# Tuning a minibinder against an OmpA-like domain

The starting design was a 74-residue minibinder that lay against its target, an OmpA-like domain-containing protein from Alphaproteobacteria, mainly through its fourth strand.

Target sequence: MYFGFDKYNLTPEAQSVIDQIVAETNNALSVVGHTDTSGSNAYNQALGQRRADAVSNALTAQGKELCSAMSKGETDLAVATGDGVREPLNRRAVVAGC

Starting design: MKIIRRKTKDYSYRIILDEDNNILSIKVKLRDKNGLPLYQLFDDPEILEVFAKLATPESIAKEALEVARKDLEQ

The two are predicted to dock like this:
Amino acid sequence: MYFGFDKYNLTPEAQSVIDQIVAETNNALSVVGHTDTSGSNAYNQALGQRRADAVSNALTAQGKELCSAMSKGETDLAVATGDGVREPLNRRAVVAGC
Amino acid sequence: MKIIRRKTKDYSYRIILDEDNNILSIKVKLRDKNGLPLYQLFDDPEILEVFAKLATPESIAKEALEVARKDLEQ
């Protein structure tokens, strides 16, 4: 799921995907939050955690079991960029089976 | 609203378009090496503008799936 700059709110479409995940899976899930390289490592670690928490709270509200909900901040980019770069493809939370 | 979709045993996608063919969202589902699911949703306007530059729905789906696959490799 992807986020606007400095945002961690879930869109209606994101909530619909969460509902689908709950309906379609019986396995436990992990959530990893990520940021782009704009901002400090410490700030982005916390922002990534807020993204992971937003997704994981929506999952657990519907009874899903989680293995983890963690942040990698800016340290694991989907699109390689230099430091201080806004990249919407890096502003994400990843939901995967575990 | 228009929906372009494909489903195989390995992946699925759904591209939702408005009446003017603007992309409203792209949803993909993949499987990892263990057969466990990964879900991605692309509904951010900045991201959708990047995908809108591609010429065909097949190209858009291929790029969205490729972006999602990077998360499986981490």

Along that strand, the binder's Pro37 and Tyr39 formed backbone hydrogen bonds with the target's Gly97 and Val95. Binder Leu41 rested on the target helix carrying Glu13, Ala14 and Val17, while binder Gln40 and Phe42 met target Tyr2. The binder's helices added salt bridges, from Glu46 to target Arg91 and from Asp71 to target Arg92.

All structures and outcomes here came from computation, not from experiment. Each mutant was built on the working design, meaning the best one so far, and compared with it.

## Around the target's Tyr2

The first mutant combined I47A and L54Y, and was predicted to associate with the target far more readily than the starting design. Ile47, in the binder's first helix, had touched target Tyr2, Pro88 and Leu89, whereas alanine reached only Tyr2. Binder position 54, in a loop, made no lasting contact as either residue. Elsewhere, the binder's Arg14 gained a salt bridge and its Ser25 a hydrogen bond, both to target Glu13. The smaller side chain may have let the binder settle differently, but neither mutation was tested alone. This became the working design.

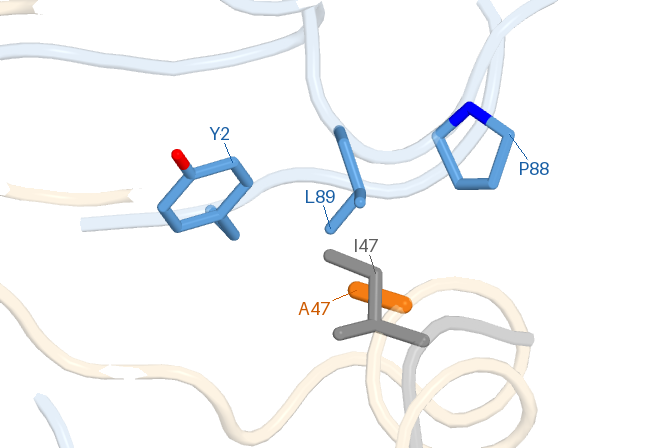
I47A beside target Tyr2, Pro88 and Leu89, with the old side chain in gray, the new one in orange and target residues in blue. Here and below, any dashes link polar atoms that lie close in one sampled model; a bond that most other predictions lack is treated as absent in the text.

Given F42P and D44A, the next mutant was expected to fall far short of the working design in binding. The binder's Phe42 had lain against target Tyr2 and Leu89, and its loop residue Asp44 had touched target Tyr2 and Phe3 and hydrogen-bonded to the backbone of Gly4. The mutant could not be placed reliably on the target. Proline removes both the aromatic ring and a backbone NH, which could unsettle the strand, and alanine cannot replace aspartate's hydrogen bond.

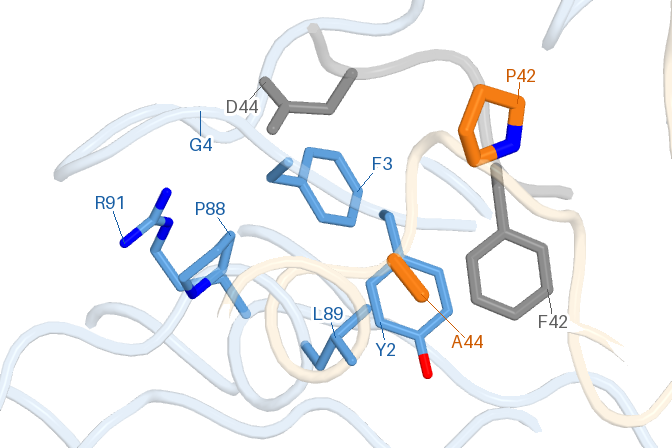
F42P and D44A, with the mutant laid onto the earlier design's pose, near target Tyr2, Phe3, Gly4 and Leu89.

Q40V with D71E brought a large loss in predicted affinity. Valine at binder position 40 still touched target Tyr2 but gave up glutamine's hydrogen bond to the backbone of target Met1. Glu71, in the binder's second helix, preserved the salt bridge with target Arg92 and the contact with Val94. That made the missing hydrogen bond the more obvious suspect, although the longer acid could also have shifted the fit.

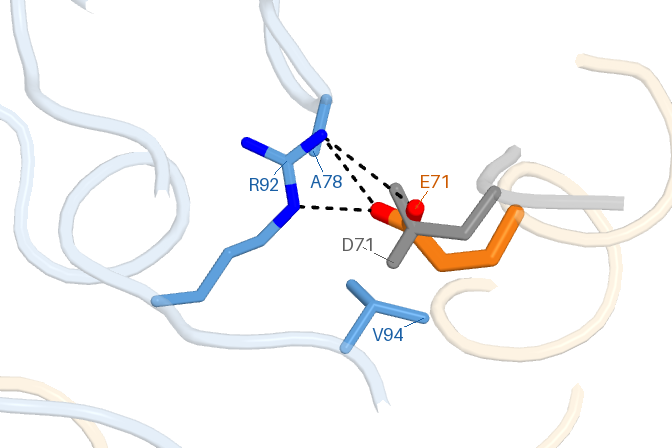
D71E with target Ala78, Arg92 and Val94.

With D44W and E46Y, the binder's modelled hold on the target loosened sharply. Tryptophan kept none of the contacts that binder Asp44 had made with target Tyr2, Phe3 and Gly4. Binder Tyr46 touched target Phe3 and Gly4, leaving behind glutamate's contact with Pro88 and its salt bridge with Arg91. Large rings appeared to be poor substitutes for acids with specific polar partners.

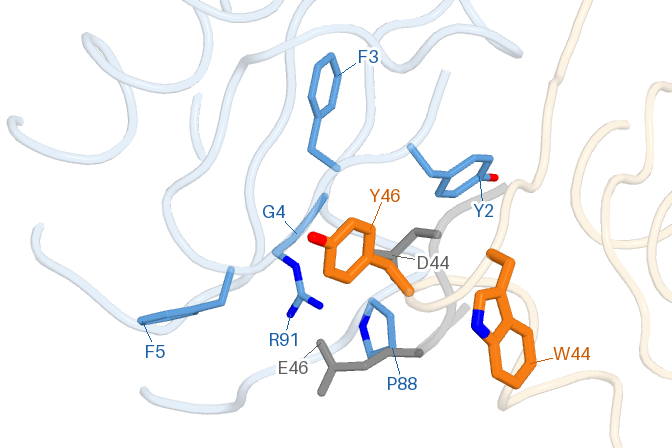
D44W and E46Y among target Tyr2, Phe3, Gly4, Pro88 and Arg91.

The mutant carrying L41R and F42V was predicted to associate much less readily than the working design. Binder Leu41 had nestled against target Met1, Glu13, Ala14 and Val17, with a backbone hydrogen bond to Tyr2. No dependable bound arrangement emerged for the mutant. Arginine probably put a charge into a largely nonpolar site, while valine offered much less surface than Phe42 for target Tyr2 and Leu89.

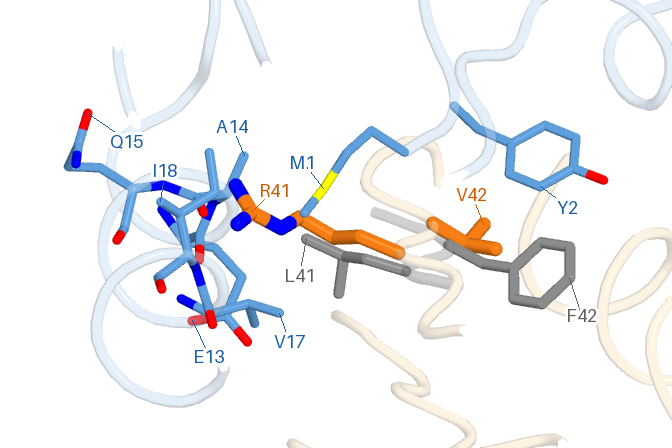
L41R and F42V, with the mutant laid onto the earlier design's pose, near target Met1, Tyr2, Glu13, Ala14 and Val17.

Q40Y, on its own, was expected to leave binding far weaker. Binder Tyr40 touched target Tyr2 and Val94 but, like valine before it, lacked the hydrogen bond to Met1. The binder's Pro37 and Leu38 also stopped packing against target Gly97 and Val94, as they had in the valine mutant. Glutamine's amide therefore seemed to help keep the strand seated.

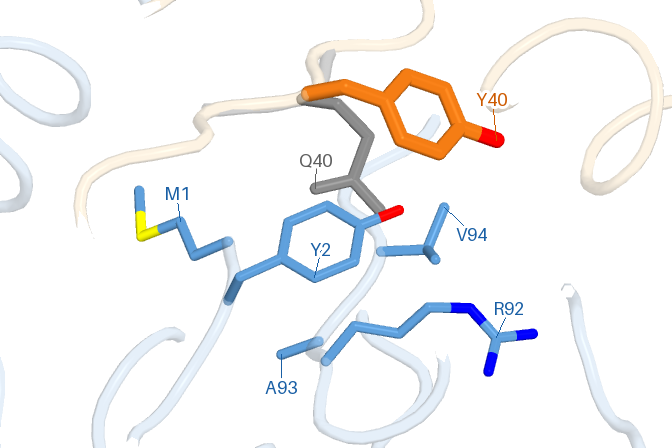
Q40Y with target Met1, Tyr2 and Val94.

## The fourth strand and its neighbors

L36F together with V50I gave a loss in computed affinity. At binder position 36, phenylalanine traded leucine's contact with target Cys98 for one with Asn27, while still touching Gly97. Binder Ile50, in the first helix, added target Pro88 to valine's contact with Leu89. However, the binder's Pro37 lost its backbone hydrogen bond to target Gly97, so the extra bulk may have pulled this end of the strand out of position.

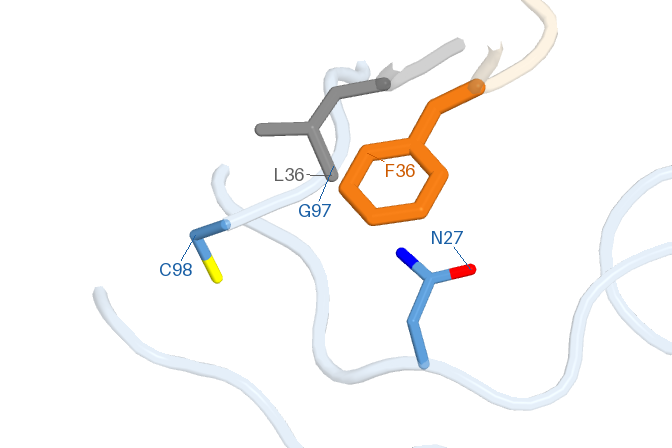
L36F with target Asn27, Gly97 and Cys98.

With R14L and S25A, the predicted grip slackened. These residues, on the binder's second and third strands, had supplied a salt bridge and a hydrogen bond to target Glu13. Neither nonpolar replacement kept a stable contact, and binder Asp43 now lay near Glu13. The target's acid had exchanged favorable partners for a like charge, which plausibly contributed to the decline.

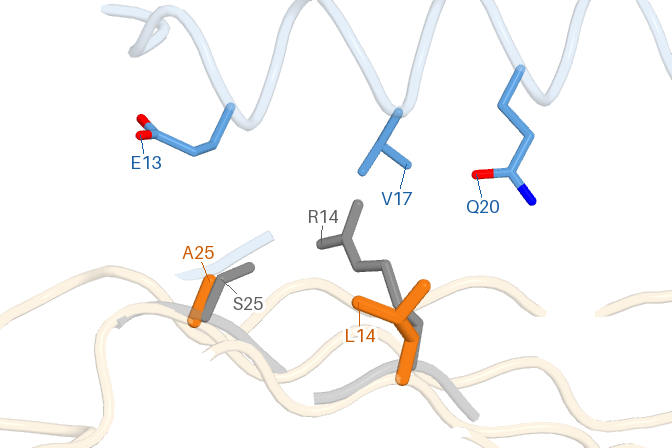
R14L and S25A with target Glu13, Val17 and Gln20.

The R14E and L38W mutant was predicted to associate less readily than the working design. Reversing the charge at binder position 14 removed the salt bridge with target Glu13, and the new glutamate only grazed target Gln20. Binder Ser25 lost Glu13 too. Binder Trp38 covered the same target residues as leucine, Val94 and Ala96, so the larger ring found no new partner to offset these losses.

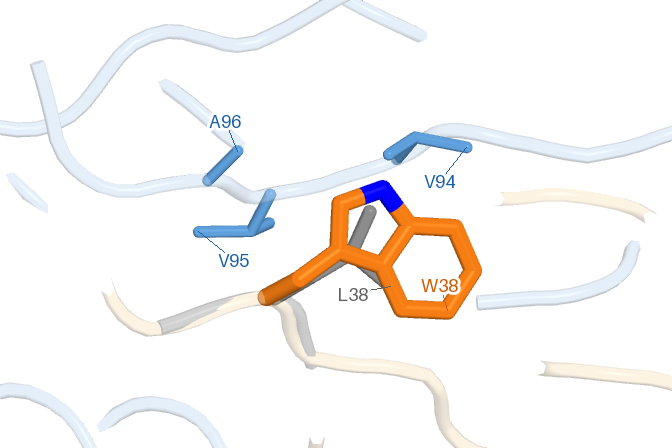
L38W over target Val94, Val95 and Ala96.

## Leu89 and the edges of the site

Given V67I alone, the binder was expected to surpass the working design in binding. Val67, in the binder's second helix, had only brushed target Tyr2 and Leu89, whereas isoleucine made firm contact with Leu89. The added carbon apparently closed a small gap between nonpolar surfaces. The mutation was carried forward.

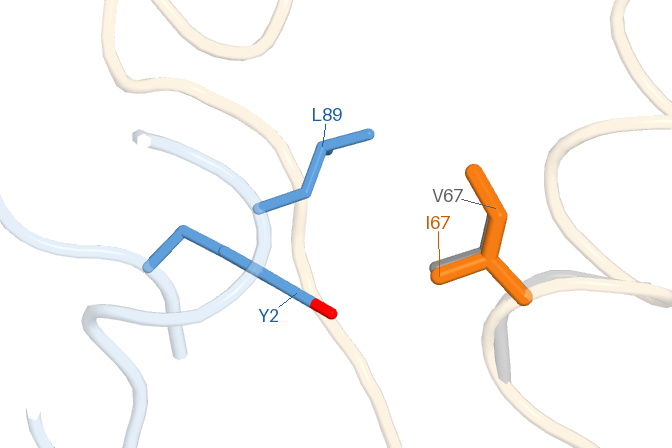
V67I with target Tyr2 and Leu89.

F42S paired with E46I produced a steep drop in predicted affinity. Serine removed the binder ring that had met target Tyr2 and Leu89, and isoleucine removed the charge that had paired with target Arg91. The calculation could not settle on a bound position. This had happened with every replacement of Phe42, pointing to that ring as an anchor, though each came with a second mutation.

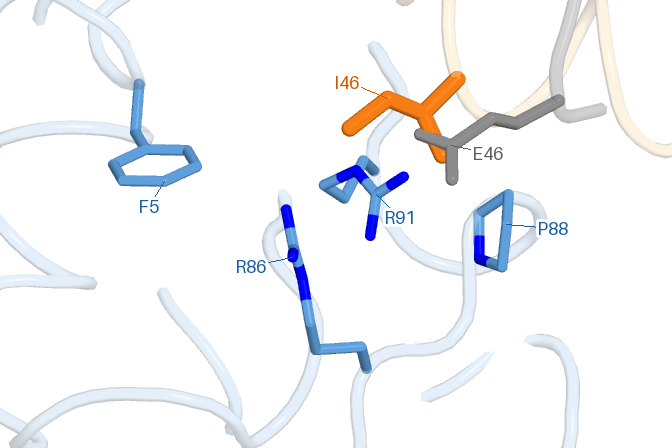
E46I with target Phe5, Arg86, Pro88 and Arg91.

With P37M and I67K, the modelled hold became much looser. Binder Pro37 had touched target Asn27 and Gly97 and hydrogen-bonded to the Gly97 backbone, but methionine merely skimmed target Thr25. Binder Tyr39 also lost its backbone bond to target Val95, suggesting that the strand had peeled away without proline's rigidity. Binder Lys67 still reached target Leu89, but brought a charge to a nonpolar contact.

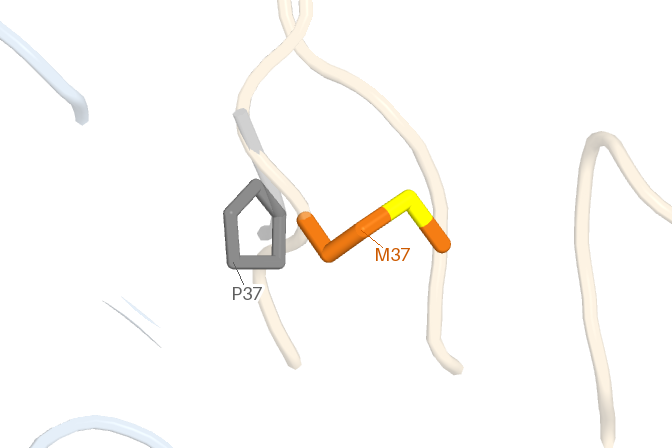
P37M, with the old binder laid onto the new pose and no target residue close enough to be drawn.

## The Ala14 and Val17 patch and the surrounding charges

The mutant combining L36K and L41F was predicted to associate more readily than the working design. Binder Lys36 kept leucine's contact with target Gly97 but not Cys98. Binder Phe41 met the same target residues as leucine (Met1, Glu13, Ala14 and Val17) and retained the backbone bond to Tyr2, perhaps filling the site more fully. The binder's Arg14 and Ser25 let go of target Glu13, so those links were evidently dispensable in this setting. Both mutations entered the working design.

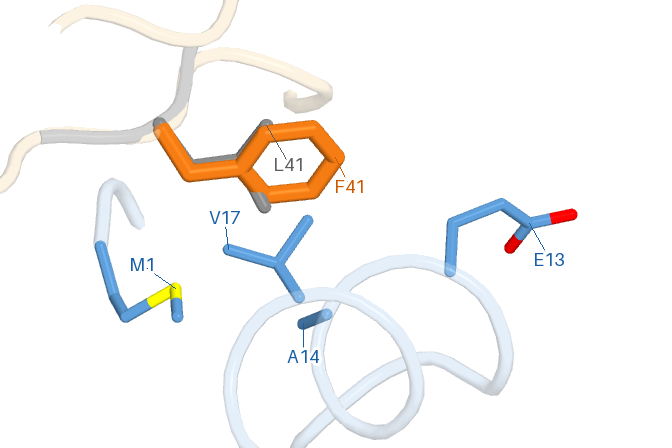
L41F against target Met1, Glu13, Ala14 and Val17.

Given the reversion F41L, binding was expected to fall well short of the working design. Leucine at binder position 41 touched the same target side chains, but this time lacked the backbone hydrogen bond to Tyr2. Because Lys36 stayed in place, the comparison isolated the phenylalanine and suggested that the ring, rather than the lysine, had driven the preceding gain.

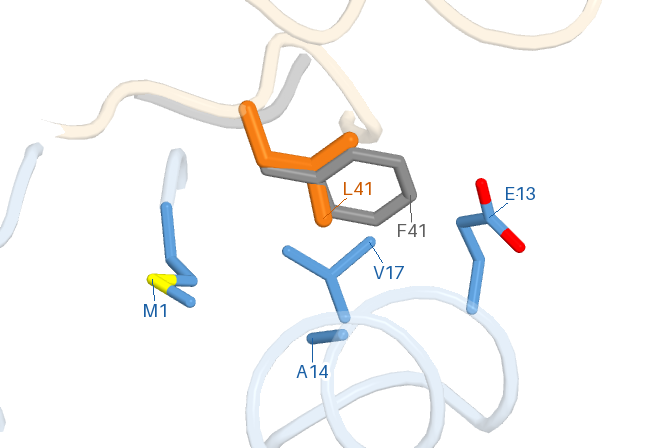
F41L against target Met1, Glu13, Ala14 and Val17.

K36E with F41Y resulted in a large loss of computed affinity. Binder Glu36 still touched target Gly97, and binder Tyr41 kept all of phenylalanine's contacts, so the contacts offered little explanation. Tyrosine's hydroxyl may have been costly to bury near target Ala14 and Val17, but the charge reversal could equally have mattered.

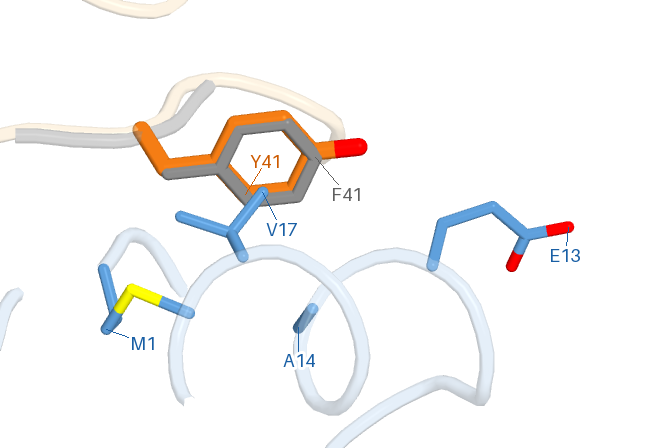
F41Y against target Met1, Glu13, Ala14 and Val17.

With K36R and D43L, the predicted hold weakened greatly. Binder Arg36 reached target Cys98 as well as Gly97. In the binder's loop, Leu43 touched target Glu13 and Ala14, removing aspartate's like-charge encounter with Glu13 but also its hydrogen bond to target Thr11. Binder Lys27 lost target Val17 and Gln20 as well. The Thr11 bond may have been worth more than the repulsion cost, though the mutations were not separated.

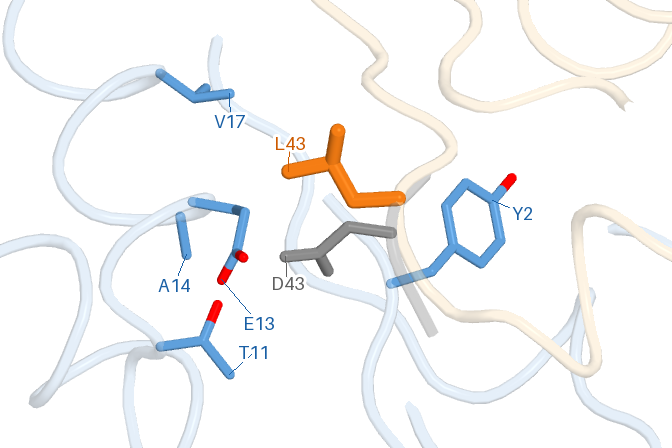
D43L with target Thr11, Glu13 and Ala14.

The E46H and D71L mutant was predicted to associate far less readily than the working design. Binder His46 still touched target Pro88, and binder Leu71 still touched target Val94, but the salt bridges to Arg91 and Arg92 were gone. The binder's Gln40 and Ile67 also lost their links to target Met1 and Leu89. Packing alone apparently could not replace the charge pairs.

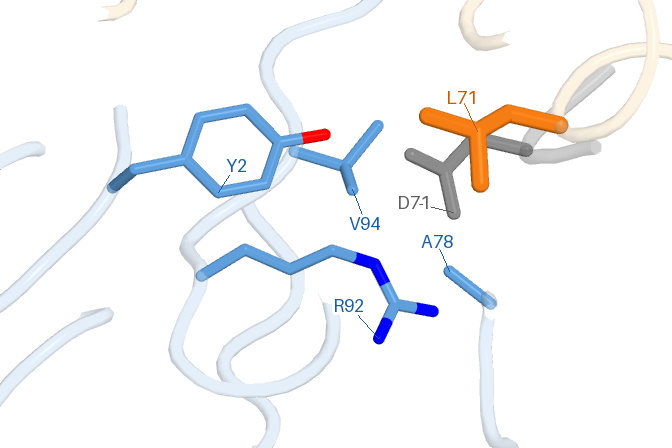
D71L with target Ala78, Arg92 and Val94.

## What this target wants

The best design carried L36K, L41F, I47A, L54Y and V67I. It was predicted to bind far better than the starting design, with a confidently modelled interface.

Final design: MKIIRRKTKDYSYRIILDEDNNILSIKVKLRDKNGKPLYQFFDDPEALEVFAKYATPESIAKEALEIARKDLEQ

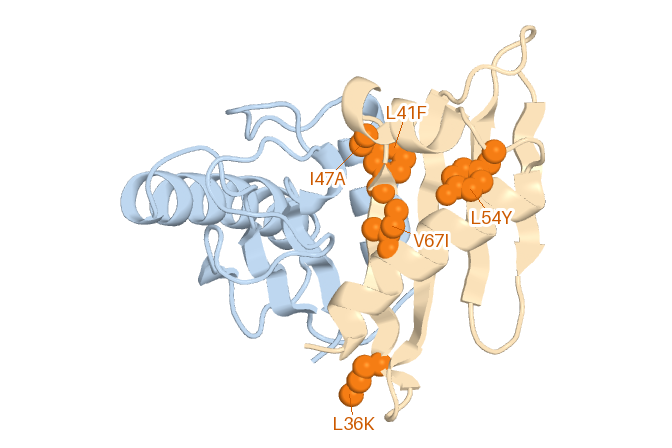
The whole final complex, with the target in pale blue, the binder in pale orange and the side chains that differ from the start as orange spheres.

The predictions favored a binder strand held by backbone hydrogen bonds, from Pro37, Tyr39 and Phe41 to the target's Gly97, Val95 and Tyr2. The clearest preferences, each tested alone, were for phenylalanine at binder position 41 against target Ala14 and Val17, glutamine at 40 for the backbone of target Met1, and isoleucine at 67 against target Leu89.

On the less direct evidence of paired mutations, they also favored keeping binder Phe42 against target Tyr2, and a small residue at 47 alongside tyrosine at 54. The preferred binder retained its acids: Asp43 for target Thr11, Asp44 for the Gly4 backbone, and Glu46 and Asp71 for Arg91 and Arg92.

The predictions argued against shrinking Phe42, replacing Pro37, putting charged or hydroxyl groups at 41, and trading well-paired polar side chains for hydrophobic bulk. Added size was favored where it seemed to fill out an existing nonpolar contact while leaving the strand's hydrogen bonds intact.